Student: One histidine sits among the aromatic and aliphatic side chains on this face of the target, a ParB/Sulfiredoxin domain-containing protein from Thermodesulfobacteriota. The binder is a nanobody.

The target is: MLKKKSKLLSVNKNYVPSSDDDGDELYRNGIFVFNITKMIEYVCKHKDEIVLESIEVKAYRKGFSELTESHIDKTDVASPIILAEISPGRYNVINGNHRLEKAYRMEMEYITAYKLKPEQHMPFLTSLKAYHAYIEYWNSKIKDGIL

The starting nanobody is: QVQLVESGGGLVQPGGSLRLSCAASGSFFRIADHGWYRQAPGKQRELVAHIDSDGSTNYADSVKGRFTISRDNAKNTVYLQMNSLKPEDTAVYYCNEGFNFGGGPIDYWDEEDTSWGQGTQVTVSS

A model of the two together, with the target as the first chain:
Amino acid sequence: MLKKKSKLLSVNKNYVPSSDDDGDELYRNGIFVFNITKMIEYVCKHKDEIVLESIEVKAYRKGFSELTESHIDKTDVASPIILAEISPGRYNVINGNHRLEKAYRMEMEYITAYKLKPEQHMPFLTSLKAYHAYIEYWNSKIKDGIL
Amino acid sequence: QVQLVESGGGLVQPGGSLRLSCAASGSFFRIADHGWYRQAPGKQRELVAHIDSDGSTNYADSVKGRFTISRDNAKNTVYLQMNSLKPEDTAVYYCNEGFNFGGGPIDYWDEEDTSWGQGTQVTVSS
């Protein structure tokens, strides 16, 4: 049973995937590619509208990613990471994996994170295919929102 | 609910080959990550091979160059081609399907979005 009340997502017929402008950084996970540069700009402009929470480092340090050791050393663990809600109530790290790894190595219990809801992160997908797939997956989880 | 069915296991001599298949019943095969894991008696389950939704693969060091993971989106099926088999490859092999939109290819981090098969036995007898 779902602990949160989540709504079905509707396809916006006017949806336009985020562009990959010169110099933008992308976060890639299979077909789900986010424009991180634009997402960070959005977060900076809308801080008051975005949930900011302490999250457990161990809960979100999930699996091994290719991480650059020198980059880990240079990160600032006080800077919030970014989580995106990928299915109802479930959030994944889409920015800040190096900070999270550093926090884990420092044995920190918690780190601060912005938590983006679907309407806040979907504009930064770079593919129409991914946008449709995400909505179908999200809605299937609500319909399956079964004990 | 996704159901995963492994097949293709069996008894094989060292140096032989097997091809495992994992048929998935869900509608979201194309956007998921898939993996093959194995568990020998008395040991922890370990990653063997992983493939993400855009086709990128990763392998355990112990199987690199001998095993190949692949998938067929039209058949909703993941394969593990195992060549040059060794007695130490003896294990129950499990496939999984997970929706890892931000984690890495190795992590089964979200049990609610990960499905596992029941496993198929591979025995390499010297």

Tutor: Every structure and outcome here is computed, not measured. Numbering runs sequentially along each chain, without an antibody scheme. The starting nanobody, our first working design, has no reliably predicted position on the target.

Student: What does G102L do in the binder's CDR3 loop?

Tutor: Predicted binding is about the same. Neither glycine nor the bulkier leucine gives a dependable pose, so G102 stays.

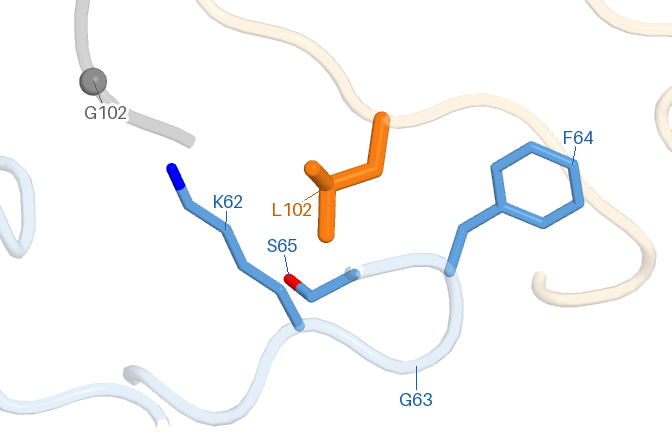
G102L near target K62, G63, F64 and S65, with the old binder laid onto the new pose, the old residue gray, the new orange and target residues blue. These views use one predicted model apiece and draw its polar contacts as dashes; only those that persist from model to model count as bonds in the text.

Student: And G103A/D113S, in the same loop?

Tutor: That mutant is a poorer predicted binder. It adds a methyl group and removes a negative charge, but with placement uncertain before and after, contacts cannot say why.

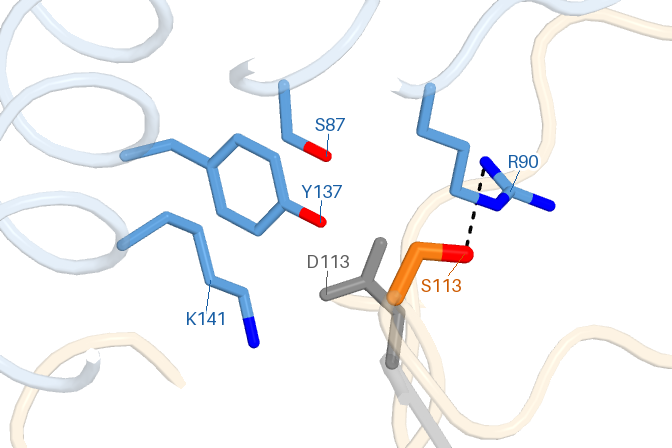
D113S beside target S87, R90, Y137 and K141.

Student: What about D107Y/E112I/D113R?

Tutor: It is predicted to bind more weakly. Three CDR3 acids give way to an aromatic, an aliphatic and a basic residue, again without a trustworthy pose to interpret. We keep the starting sequence.

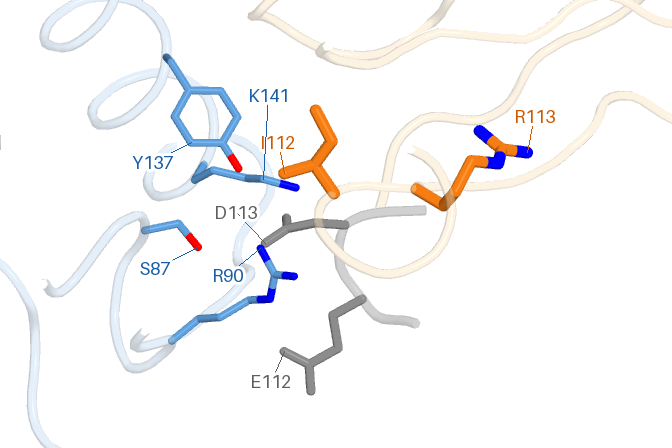
D113R and E112I near target S87, R90, Y137 and K141.

Student: F101Y adds a hydroxyl in CDR3. What happens?

Tutor: The modelled interface improves, and this becomes the working design. A definite pose appears, with binder Y101 nestled against target F32, F34, A84, I86, H121, L125 and Y134. It hydrogen-bonds to H121, your histidine, and makes a backbone hydrogen bond with target N92. Either ring could suit this greasy pocket, but tyrosine's hydroxyl probably fixes its position by pairing with the histidine.

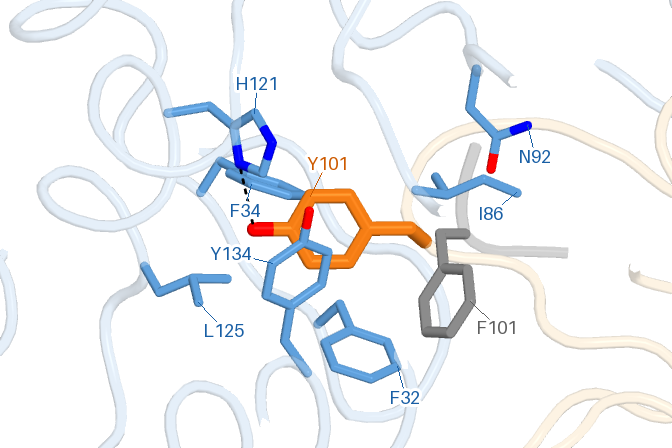
F101Y among target F32, F34, I86, N92, H121, L125 and Y134.

Student: Next door, how does N100D fare?

Tutor: It is predicted to bind more weakly. Binder N100 holds target N29 through backbone and side-chain hydrogen bonds, and with aspartate the pose becomes uncertain. The shape is similar, so the likely trouble is trading an amide that can donate hydrogen bonds for a charged acceptor.

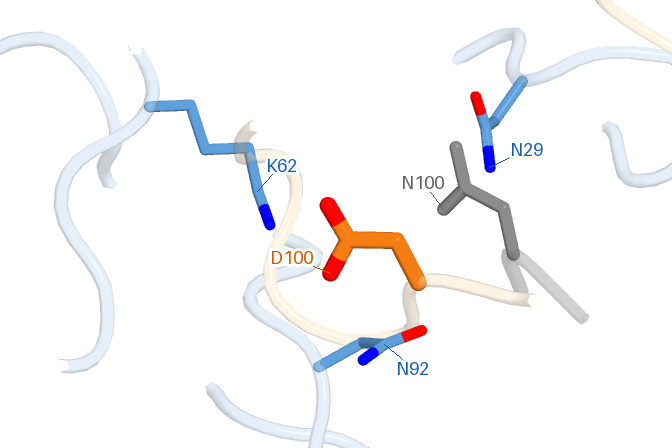
N100D laid onto the earlier pose, near target N29, K62 and N92.

Student: And N58K/N100S?

Tutor: The modelled interface deteriorates, leaving no clear placement. In the working design, CDR2's N58 only grazes target F64, while N100 bonds to target N29. Serine may be too short to replace that amide, though the new lysine could contribute too.

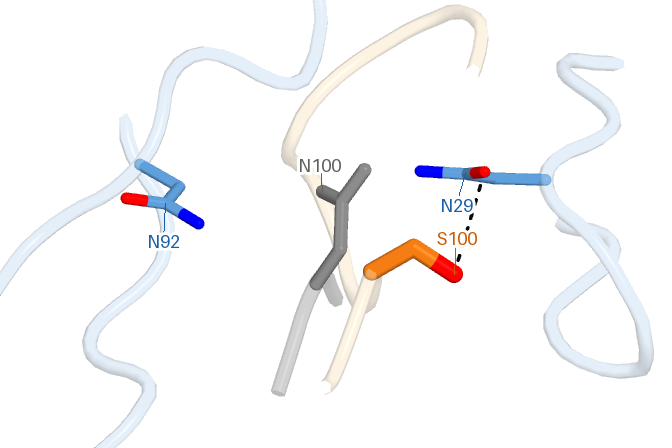
N100S with target N29 and N92.

Student: What of N100T/I106D?

Tutor: This is also a poorer predicted binder, with an unsettled pose. Binder I106 has no consistent target contact to lose, although a new charge could disturb CDR3. All three mutants replacing N100 fare worse, suggesting that its amide matters, but only N100D isolates the position.

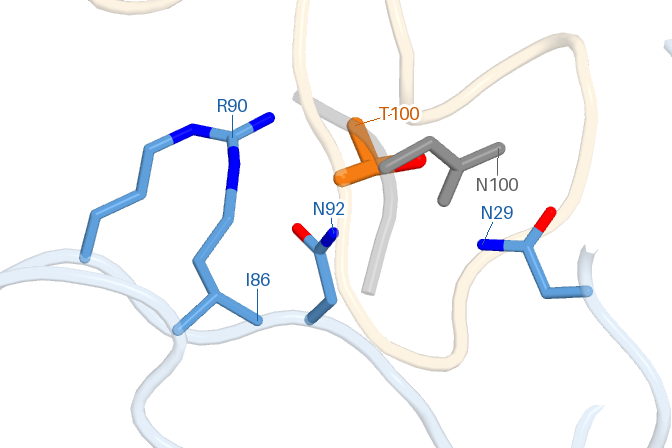
N100T near target N29, I86, R90 and N92.

Student: What does P105I do, further along CDR3?

Tutor: It is predicted to bind more tightly and joins F101Y in the working design. Proline and isoleucine both rest against target F64, so the contacts don't explain the gain. Isoleucine may fit better or free the backbone from proline's constraint.

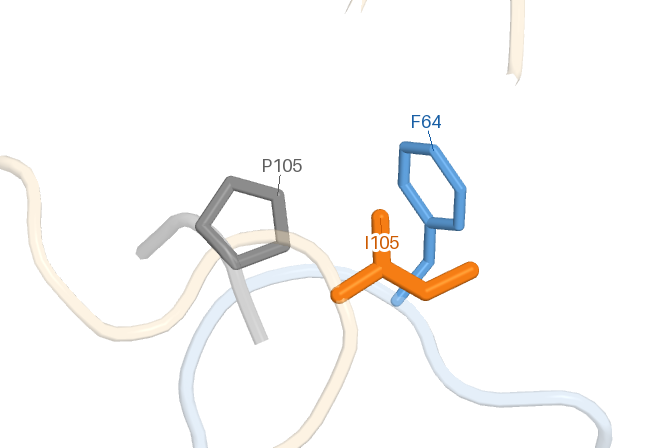
P105I beside target F64, with the old binder laid onto the new pose.

Student: How about F99I/W109N/E111D, all in CDR3?

Tutor: The modelled interface deteriorates. Binder F99 lies against target F32, I86 and Y137, whereas isoleucine misses I86. Position 109 has no regular partner either way. Binder D111 gains a salt bridge with target R90 and N100 gains packing against target N29, while binder S53 loses its packing against target I31. The lost packing may outweigh the gains, but the mutations aren't separated.

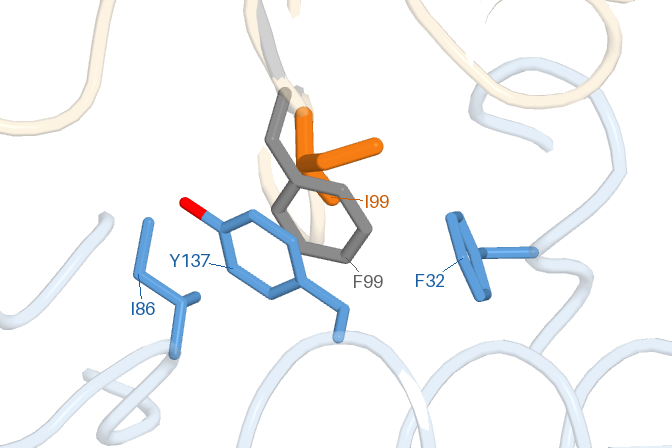
F99I against target F32, I86 and Y137.

Student: And F99Q alone?

Tutor: It is predicted to bind far more weakly, and the nanobody can no longer be placed with confidence. Polar glutamine replaces the ring that meets target F32, I86 and Y137. Together with the isoleucine mutant, this suggests that the patch prefers a large aromatic side chain.

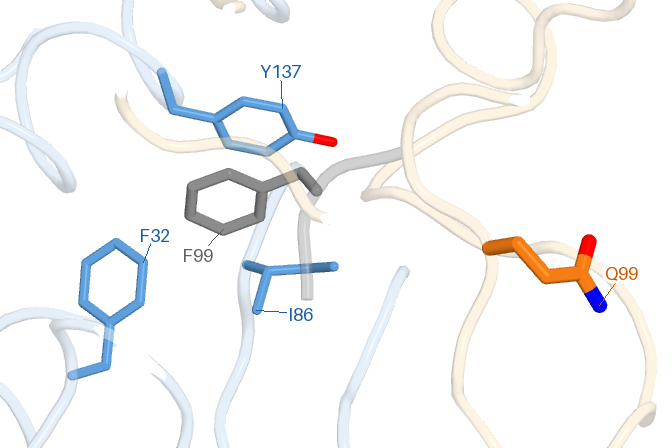
F99Q laid onto the earlier pose, with target F32, I86 and Y137.

Student: Over in CDR1, what does R30S change?

Tutor: Predicted binding is essentially unchanged. Neither arginine nor serine keeps hold of the target, which fits the indifference. The working design retains R30.

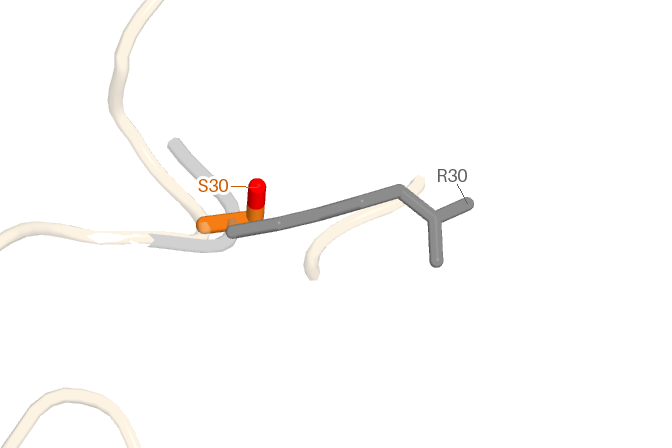
R30S, with no target residue near enough to draw.

Student: What happens with S53N/D113W?

Tutor: It is a far poorer predicted binder, without a reliable pose. In CDR2, S53 touches target I31 and hydrogen-bonds to its backbone. In CDR3, D113 forms a salt bridge with target R90 and a hydrogen bond with Y137. Both replacements are larger and tryptophan removes the charge, so either could be responsible.

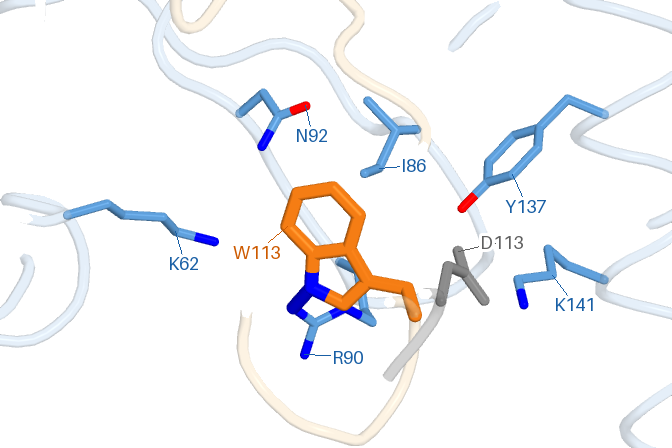
D113W near target K62, I86, R90, N92, Y137 and K141.

Student: And D113L by itself?

Tutor: The modelled interface deteriorates sharply, and the pose is again doubtful. Leucine branches like aspartate, but its side chain can neither pair with target R90 nor hydrogen-bond to Y137. This single mutation points to a need for those polar interactions.

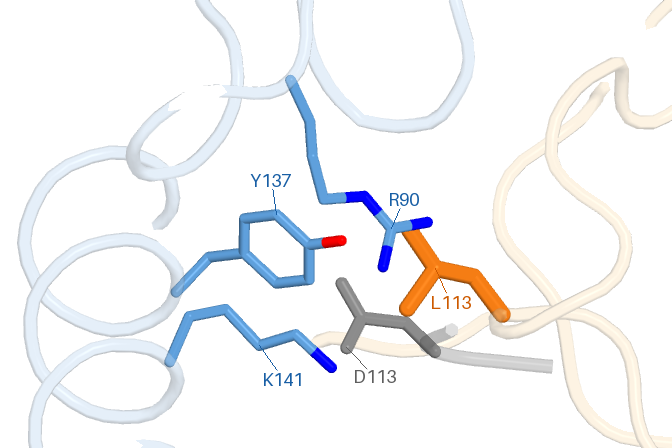
D113L beside target R90, Y137 and K141.

Student: How does S56R/G103R/Y108E fare?

Tutor: It is predicted to bind more tightly, and all three mutations enter the working design. Binder G103 only brushes target Y27, N29 and V93, while R103 leans on F64 and N92 and makes a backbone hydrogen bond with N29. Binder S56 and Y108 have no lasting contacts. Their replacements put E108 lightly against target K62 and G63, and CDR2's R56 near target R28, a potentially repulsive pairing.

Elsewhere, binder D54 gains packing with target I31, binder G104 a backbone hydrogen bond with target Y27, and binder D110 a salt bridge with target K62. Filling space at 103 is a plausible benefit, but no mutation can take sole credit.

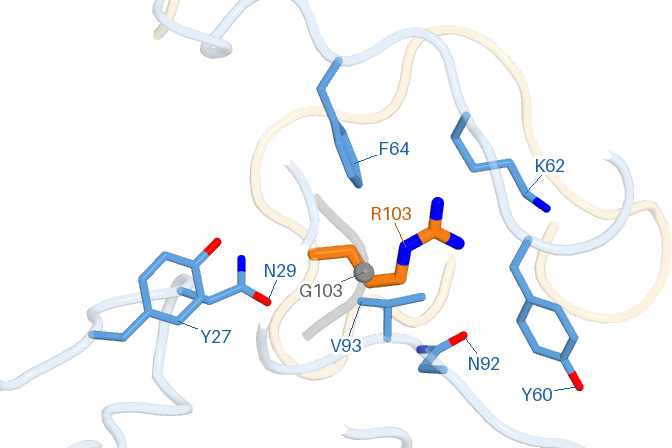
G103R among target Y27, N29, Y60, K62, F64, N92 and V93.

Student: What about I31K in the binder's CDR1?

Tutor: That mutant is predicted to bind much more weakly. Binder I31 touches target A133 and the target's own I31. Lysine keeps A133 and gains a salt bridge with target E136, but loses target I31. Binder F28, S53 and D54 also lose packing against target S140, I31 and G30, respectively. The new charge pair apparently cannot repay the disrupted fit.

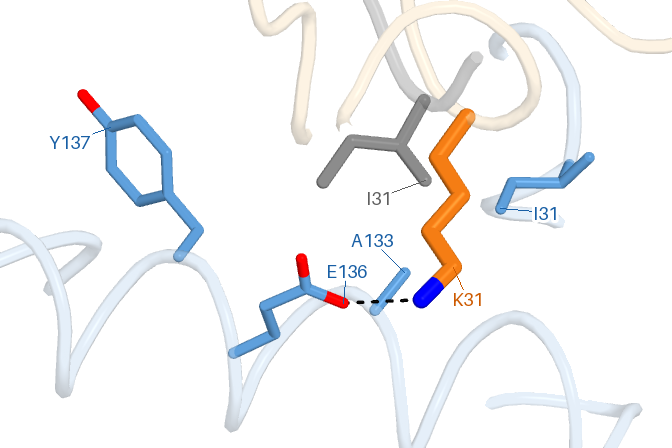
Binder I31K near target I31, A133, E136 and Y137.

Student: And R30S/R103M?

Tutor: The modelled interface improves, and both mutations are kept. Position 30 still has no stable partner. M103 preserves the backbone bond with target N29 and the packing against N92, and exchanges F64 for K62 and V93. Binder Y101 now also presses against target N92, and binder D107 and E108 bond backbone to backbone with target K62. Backbone bonds from binder D107 to target G63 and binder E112 to target K141 disappear.

Since R30S alone is neutral in an earlier design, methionine is the likelier cause. Its flexible, uncharged chain may suit valine and the hydrocarbon stem of lysine better than arginine does.

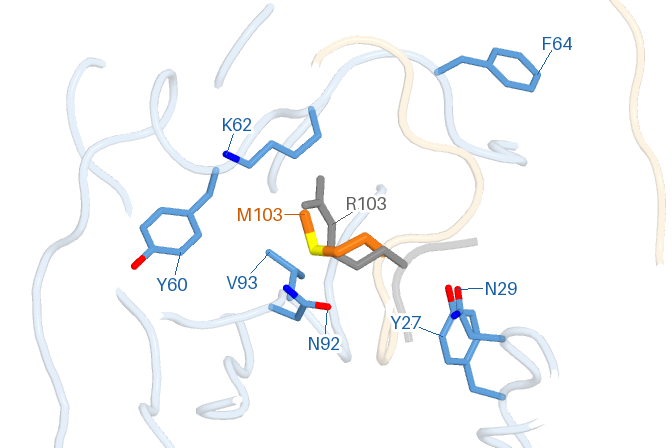
R103M among target Y27, N29, Y60, K62, F64, N92 and V93.

Student: Which design is best overall?

Tutor: The one carrying R30S/S56R/F101Y/G103M/P105I/Y108E. It is a far better predicted binder than the start, with a confidently modelled interface.

Its sequence is: QVQLVESGGGLVQPGGSLRLSCAASGSFFSIADHGWYRQAPGKQRELVAHIDSDGRTNYADSVKGRFTISRDNAKNTVYLQMNSLKPEDTAVYYCNEGFNYGMGIIDEWDEEDTSWGQGTQVTVSS

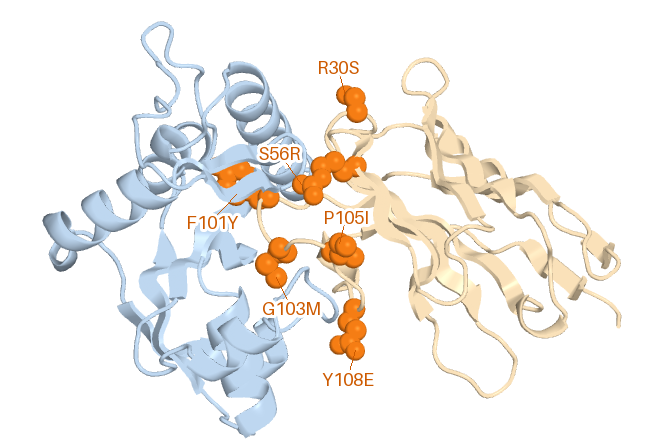
The whole final complex, with the target pale blue, the binder pale orange and side chains that differ from the start as orange spheres.

Student: So what does this target want from a binder?

Tutor: The predictions favor an interface centered on CDR3. That means tyrosine at 101 for the hydrophobic pocket containing target H121, an aromatic ring at 99 against target F32, I86 and Y137, and asparagine at 100 for target N29. A long, uncharged side chain appears to suit 103. Isoleucine is preferred to proline at 105, for less obvious reasons, and ends up against target E66.

Around that core, they favor acids facing the target's basic residues: binder D110, E112 and D113 all pair with target R90, and D110 also with K62. The evidence is clearest for D113. In the other loops, hydrophobic I31 and small, polar S53 fit against target I31, while position 30 tolerates serine or arginine.

They argue against replacing the ring at 99, the amide at 100 or the acid at 113, and against giving up hydrophobic packing for a new salt bridge, as lysine at 31 does.